# Point mutations in a minibinder against a DUF2007 domain-containing protein

The starting design, a helical minibinder of 93 residues, could not be placed with confidence on its target, a DUF2007 domain-containing protein from Bacteroidota. Nothing was measured in a laboratory: all structures were predicted, and each effect was judged from the computed interface.

Target sequence: MKNNWIKVFSTEDAYTAEILKQGLIESDIAAVVMNQRDSSYQTFGIVHILVHPDNIEKAEAYIRENNIA

Starting binder sequence: SNLLSPEELAEAEQRRKLMIVALLMEKFQDEVNRSLRLAISGKLSIDDAIDELMAIKMPEVRRKHPDVADEVKELMWDNLFDYYDDWVAKANQ

The two are predicted to dock like this:
Amino acid sequence: MKNNWIKVFSTEDAYTAEILKQGLIESDIAAVVMNQRDSSYQTFGIVHILVHPDNIEKAEAYIRENNIA
Amino acid sequence: SNLLSPEELAEAEQRRKLMIVALLMEKFQDEVNRSLRLAISGKLSIDDAIDELMAIKMPEVRRKHPDVADEVKELMWDNLFDYYDDWVAKANQ
């Protein structure tokens, strides 16, 4: 099985996504944020934050403890 | 313990590779989004869109991170596939 990155958060608010990414990285949790800036199609407004499977529990705990909505 | 076990050393190396992947994904975000649009439009399959992007970007990755370039490529490819697959499915609804 591949080491697929897991989506732990989704938001339409790029500011929230950036804050979460920075917090995860400061906690030594690698996070990938993909943000579609050239939205010629309305389906590109959602930002996903992905982490490696080894970090799912840490990332979910961070999100819960910091009230990321 | 003052010494890292073999397991602790492997975990540290994996974290380093994942941080490299995260930084590269951010650096390449505009090209990634352009490549995603080719997959959404149907001009390329998901696999072909990712393969084309990686072919363009891997020379820089190999130059900057020669010791882990192949593993970084695999980690990036897997991340991109999940990302593209999700967005292509949404675009076809």
């Amino acid at each position: 099985m591949k080491n697929n990155w897991i989506k732990v958060f989704s938001t339409e608010d790029a500011y929230t996504a950036e804050i979460l990414k920075q917090g995860l990285i400061e906690s030594d949790i690698a996070a990938v944020v993909m943000n579609q800036r050239d939205s010629s199609y309305q389906t590109f407004g959602i930002v996903h934050i992905l982490v490696h499977p080894d970090n799912i529990e840490k990332a979910e705990a961070y999100i819960r403890e910091n009230n990321i909505a | 313990s003052n010494l890292l076990s073999p397991e602790e050393l492997a975990e540290a190396e994996q974290r380093r590779k994942l941080m490299i992947v995260a930084l590269l994904m951010e650096k390449f975000q505009d090209e990634v989004n352009r490549s995603l649009r080719l997959a959404i439009s149907g001009k390329l399959s998901i696999d072909d869109a990712i393969d084309e992007l990686m072919a363009i970007k891997m020379p820089e990755v190999r130059r900057k991170h020669p010791d882990v370039a192949d593993e970084v490529k695999e980690l990036m490819w897997d991340n991109l596939f999940d990302y593209y697959d999700d967005w292509v499915a949404k675009a076809n609804q």

Each variant was built on and compared with the reference, the best design up to that point.

## 1. D82S

D82S, in helix 3, gave a far better predicted binder and became the reference. The complex now had a defined pose, in which binder Ser82 hydrogen-bonded to the backbone of target Trp5. A small, neutral hydroxyl probably fitted against this loop more easily than a carboxylate, which is costly to remove from water.

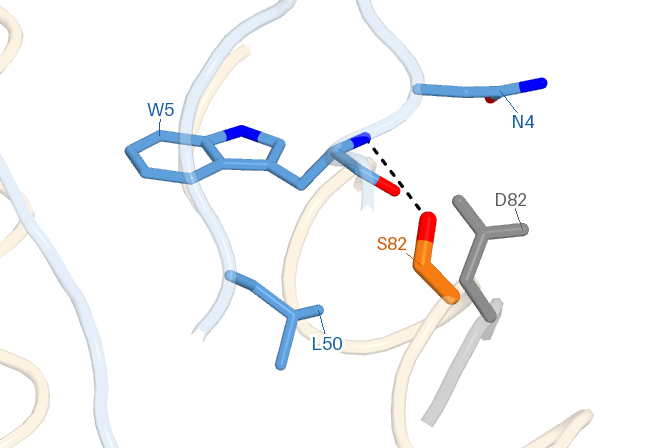
D82S is shown with the old side chain in gray, the new one in orange, and target Asn4, Trp5 and Leu50 in blue. Throughout, dashed lines are the polar contacts of just the one model drawn; only those that persist from model to model count as bonds in the text.

## 2. N79L

With N79L, also in helix 3, predicted affinity was higher, and the mutation was carried forward. Binder Asn79 had rested against target Trp5 and Val32; leucine kept both contacts and also reached target Leu50. A nonpolar side chain plausibly suited this hydrophobic patch better than an amide. The gain came despite losses elsewhere, including hydrogen bonds to target Trp5 and His48.

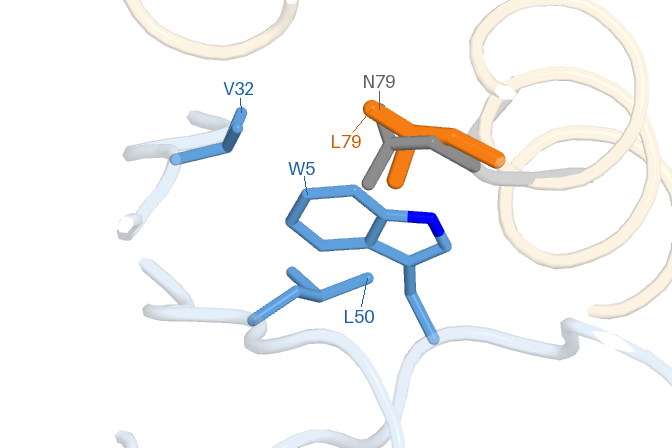
N79L is shown with target Trp5, Val32 and Leu50.

## 3. V21W and K90Q

The pair V21W and K90Q came out far behind in the prediction and was dropped. Binder Val21 had lain against target Trp5, and binder Lys90 near the like charge of target Lys7, but the variant could not be positioned reliably. A bulky tryptophan may have crowded Trp5, although neither mutation was tested alone.

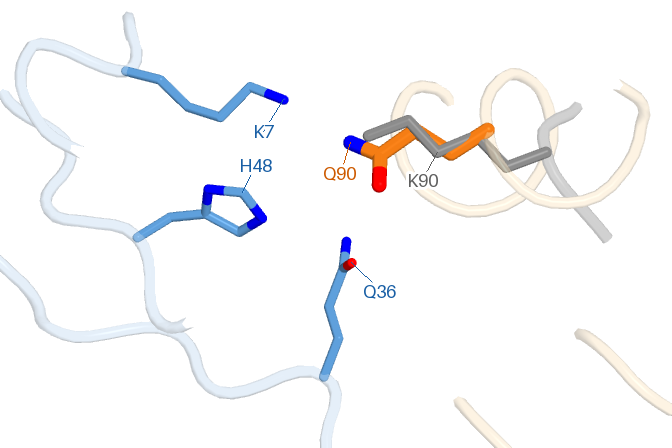
K90Q is shown with target Lys7, Gln36 and His48.

## 4. E26D

E26D, in helix 1, was predicted to be harmless, with no clear gain, so the reference stood. Like the glutamate, binder Asp26 formed a salt bridge with target Lys21 while lying near the like charge of target Glu18. The site apparently accepted an acid of either length.

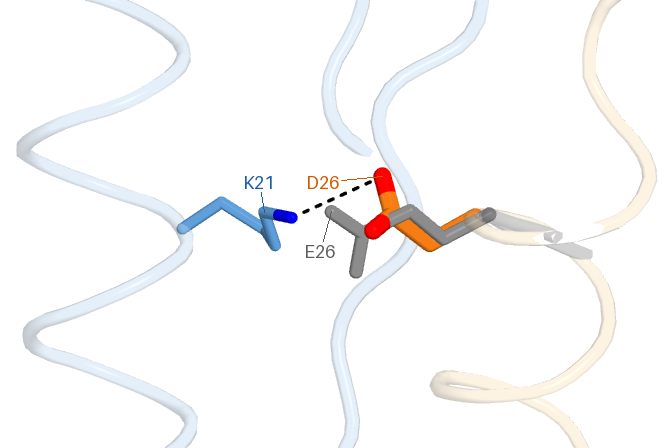
E26D is shown with target Lys21.

## 5. E11A

E11A left predicted affinity about the same and was not retained. Neither glutamate nor alanine at this helix 1 position made a lasting contact with the target, which probably explains the indifference.

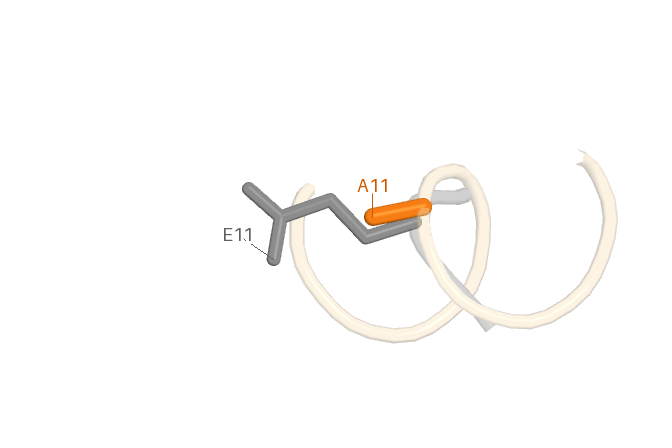
E11A is shown with no target residue near enough to draw.

## 6. D30N

D30N, in helix 1, gave a poorer predicted binder and was set aside. Neither side chain touched the target consistently, yet the pose shifted: binder Met25 left target Met34, and binder Leu79 left target Trp5. The contacts at position 30 did not explain this movement.

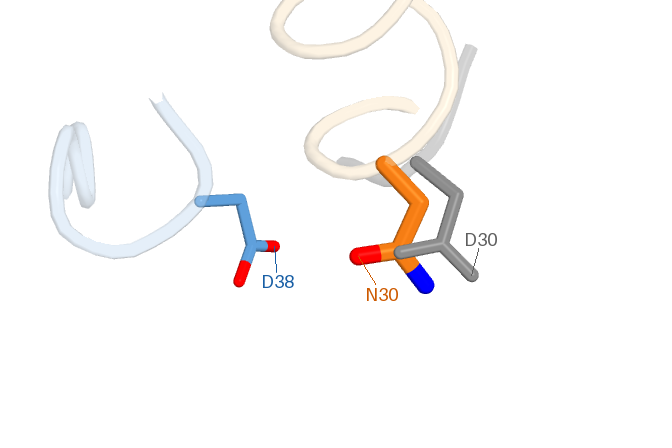
D30N is shown with target Asp38.

## 7. M19R

The modelled interaction got weaker with M19R, so methionine stayed. From helix 1, binder Met19 had covered target Ile25 and Ala30, whereas arginine only grazed Ala30. A charged group was probably a poor match for this nonpolar surface, and new hydrogen bonds elsewhere to the target backbone did not compensate.

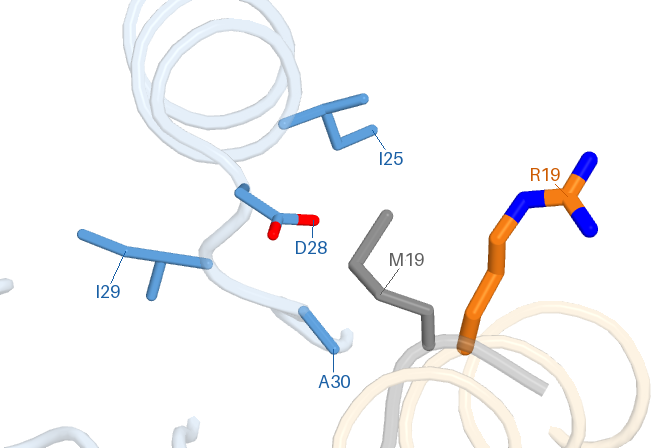
M19R is shown with target Ile25, Asp28, Ile29 and Ala30.

## 8. R15E

R15E, in helix 1, was predicted to be harmful and was discarded. Binder Arg15 had formed a salt bridge with target Asp28, albeit close to target Lys58. Glutamate instead hydrogen-bonded to target Asn55, and the bond from binder Gln14 to target Asp54 disappeared. The new contact seemed to be worth less than those surrendered.

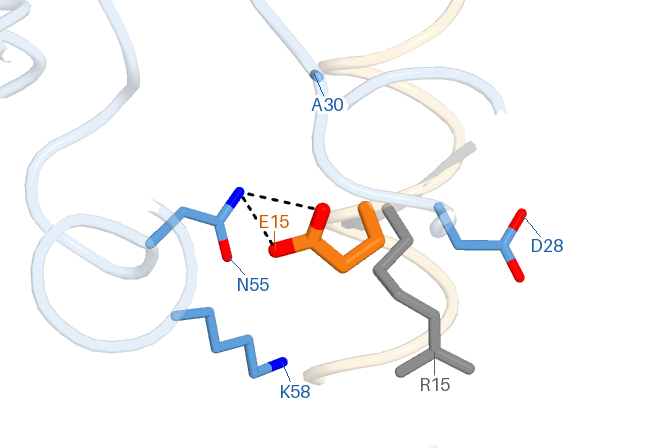
R15E is shown with target Asp28, Ala30, Asn55 and Lys58.

## 9. D78P

D78P came out about level in the prediction, leaving the reference unchanged. Proline sat against target Asn3 as binder Asp78 had, suggesting that this contact needed no charge. Proline often disrupts helices, but no net penalty appeared at this point in helix 3.

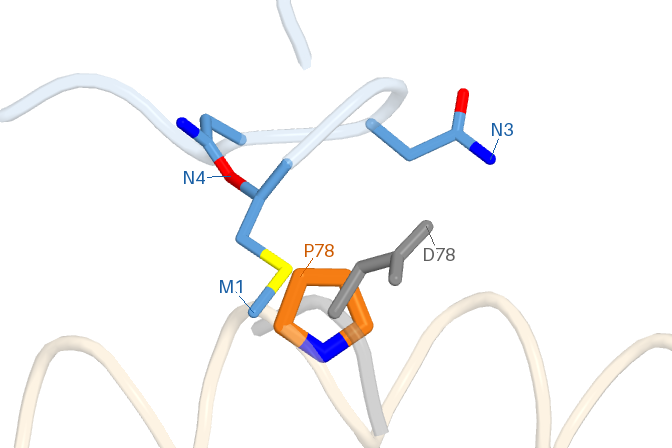
D78P is shown with target Met1, Asn3 and Asn4.

## 10. W87E and K90E

Together, W87E and K90E made the modelled interaction stronger, and both entered the reference. In helix 3, binder Trp87 had leaned on target Gln36, while binder Lys90 had placed a positive charge near target Lys7. Both new glutamates formed salt bridges with Lys7, and binder Asp86 lost its own. Better charge complementarity was the likely cause, although the two contributions were not separated.

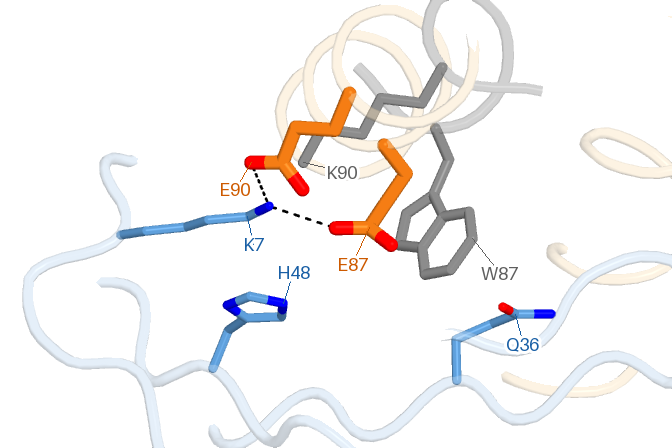
W87E and K90E are shown with target Lys7, Gln36 and His48.

## 11. N33R and L79W

Predicted affinity was far lower with N33R and L79W, and neither was kept. Binder Asn33 had only brushed target Asn35; arginine hydrogen-bonded to the backbone of target Asn35 and Arg37. Binder Trp79 retained the leucine's contacts with target Trp5 and Val32 and added Met34. However, the pose moved, separating binder Met25 from target Met34 and binder Gln14 from target Asp54. One or both larger side chains may have gained local contacts at the expense of the overall fit.

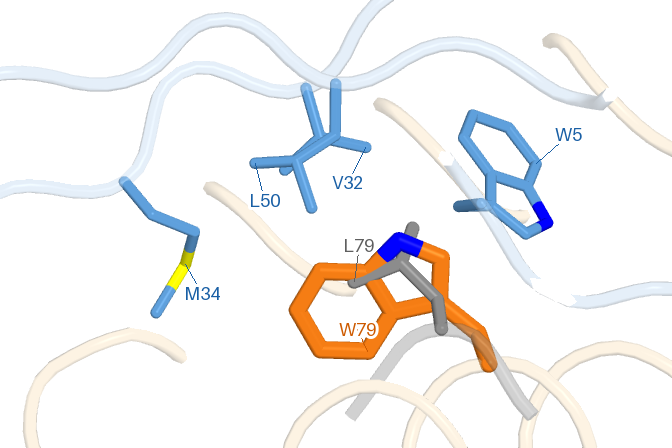
L79W is shown with target Trp5, Val32, Met34 and Leu50.

## 12. A22R and L79K

Combining A22R with L79K produced a far poorer predicted binder, which was not pursued. No dependable pose remained. Binder Ala22 had lightly touched target Ile25, Ala30, Ala31 and Val32, and binder Leu79 had sat on target Trp5 and Val32. Both mutations directed long, charged side chains at largely nonpolar surface, so either could have been responsible.

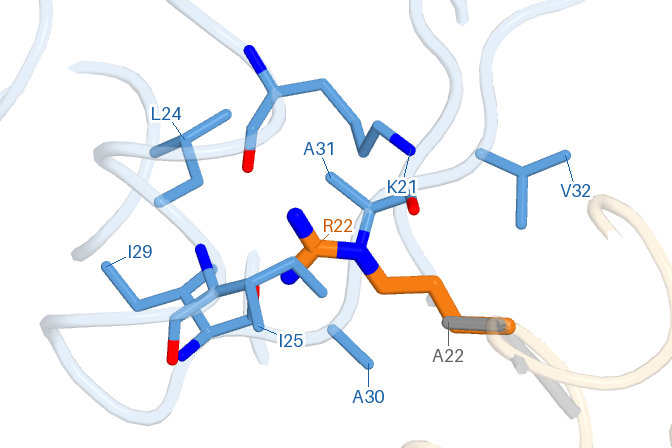
A22R is shown with the variant superimposed on the earlier design's pose, beside target Lys21, Leu24, Ile25, Ile29, Ala30, Ala31 and Val32.

## 13. D78L

D78L was predicted to be very harmful, and the reference kept its aspartate. Binder Asp78 had contacted target Asn3, whereas leucine only skimmed target Trp5. In the shifted pose, binder Leu79 lost Trp5 and binder Met25 lost target Met34. Because proline had been tolerated here, loss of charge alone was an unlikely cause; leucine may have favored a different seating of helix 3.

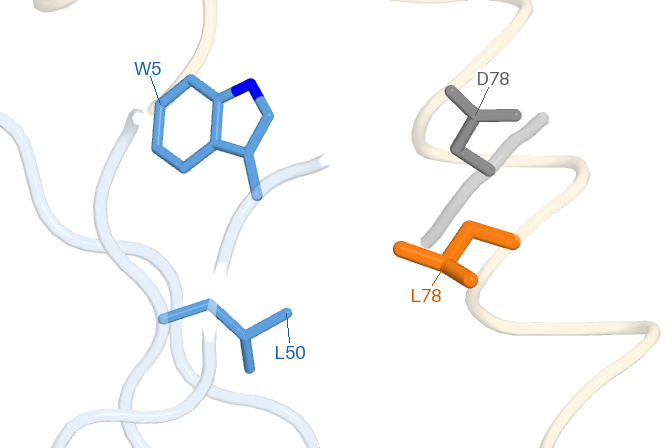
D78L is shown with the old binder superimposed on the new pose, beside target Trp5 and Leu50.

## 14. L18Q and S82H

The variant carrying L18Q and S82H fell far behind in the prediction and was dropped. Binder Gln18 preserved the leucine's packing against target Trp5 and His52 and added hydrogen bonds to target His52, Asp54 and Asn55. Binder His82, however, made no stable contact, forfeiting the serine's hold on target Asn4 and Trp5, and the pose changed. This fitted a need for a small residue at position 82, but a cost from L18Q could not be excluded.

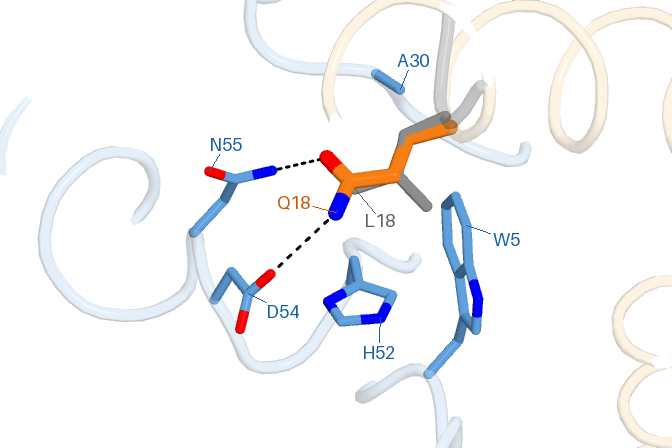
L18Q is shown with target Trp5, Ala30, His52, Asp54 and Asn55.

## 15. E26R

E26R made the modelled interaction much weaker and was not adopted. The salt bridge from binder Glu26 to target Lys21 gave way to neighboring positive charges, and the binder shifted. Given that aspartate had been tolerated, the sign of the charge appeared to matter more than side-chain length.

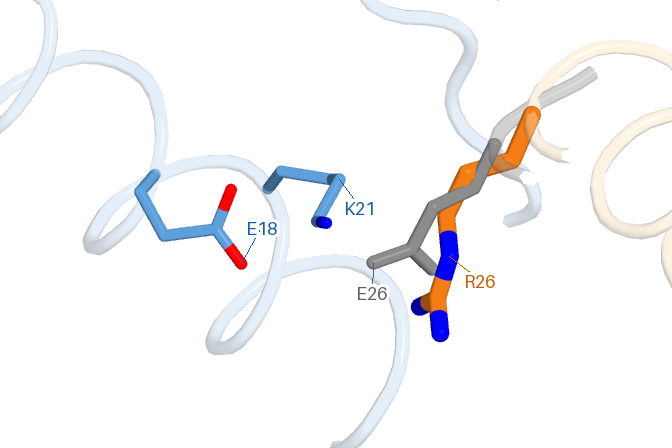
E26R is shown with target Glu18 and Lys21.

## 16. E90D

With E90D, predicted affinity was essentially unchanged, and the reference stood. Binder Asp90 maintained the glutamate's salt bridge with target Lys7, perhaps because the flexible lysine could reach either acid.

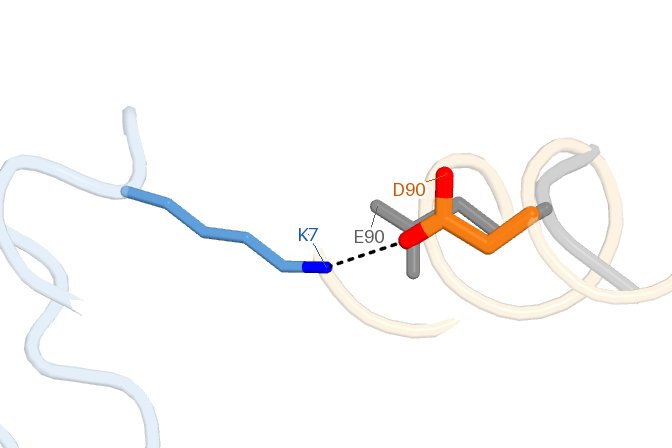
E90D is shown with target Lys7.

## The best design and what the target favors

The best design was variant 10, which combined D82S, N79L, W87E and K90E. It was a far better predicted binder than the start and had a confidently modelled interface.

Final binder sequence: SNLLSPEELAEAEQRRKLMIVALLMEKFQDEVNRSLRLAISGKLSIDDAIDELMAIKMPEVRRKHPDVADEVKELMWDLLFSYYDDEVAEANQ

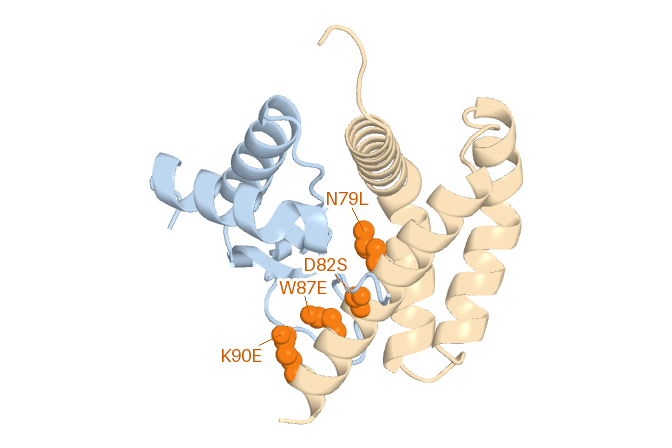
The whole final complex is shown with the target in pale blue, the binder in pale orange, and the side chains that differ from the start as orange spheres.

The predictions favor a nonpolar center built from helices 1 and 3. Binder Leu18, Val21 and Leu79 surrounded target Trp5, binder Met19 covered target Ile25 and Ala30, and binder Met25 and Tyr83 between them covered target Val32, Met34 and Leu50. Leucine was the best residue tried at position 79. At position 82, the predictions favor a small, neutral serine able to hydrogen-bond to the backbone of target Trp5.

Around this center, they favor complementary charges: an acid at binder position 26 for target Lys21, acids at 87 and 90 (introduced together) for target Lys7, and arginine at 15 for target Asp28. Either aspartate or glutamate served at 26 and 90.

The predictions argue against reversing the charge at binder position 15 or 26, and against arginine at 19, asparagine at 30 or leucine at 78. Bulky or charged replacements at 21, 22 and 79, and histidine at 82, also look unfavorable, though they were tried only in pairs. Overall, the predictions favor preserving the fit around target Trp5 and Met34 over adding contacts that displace it.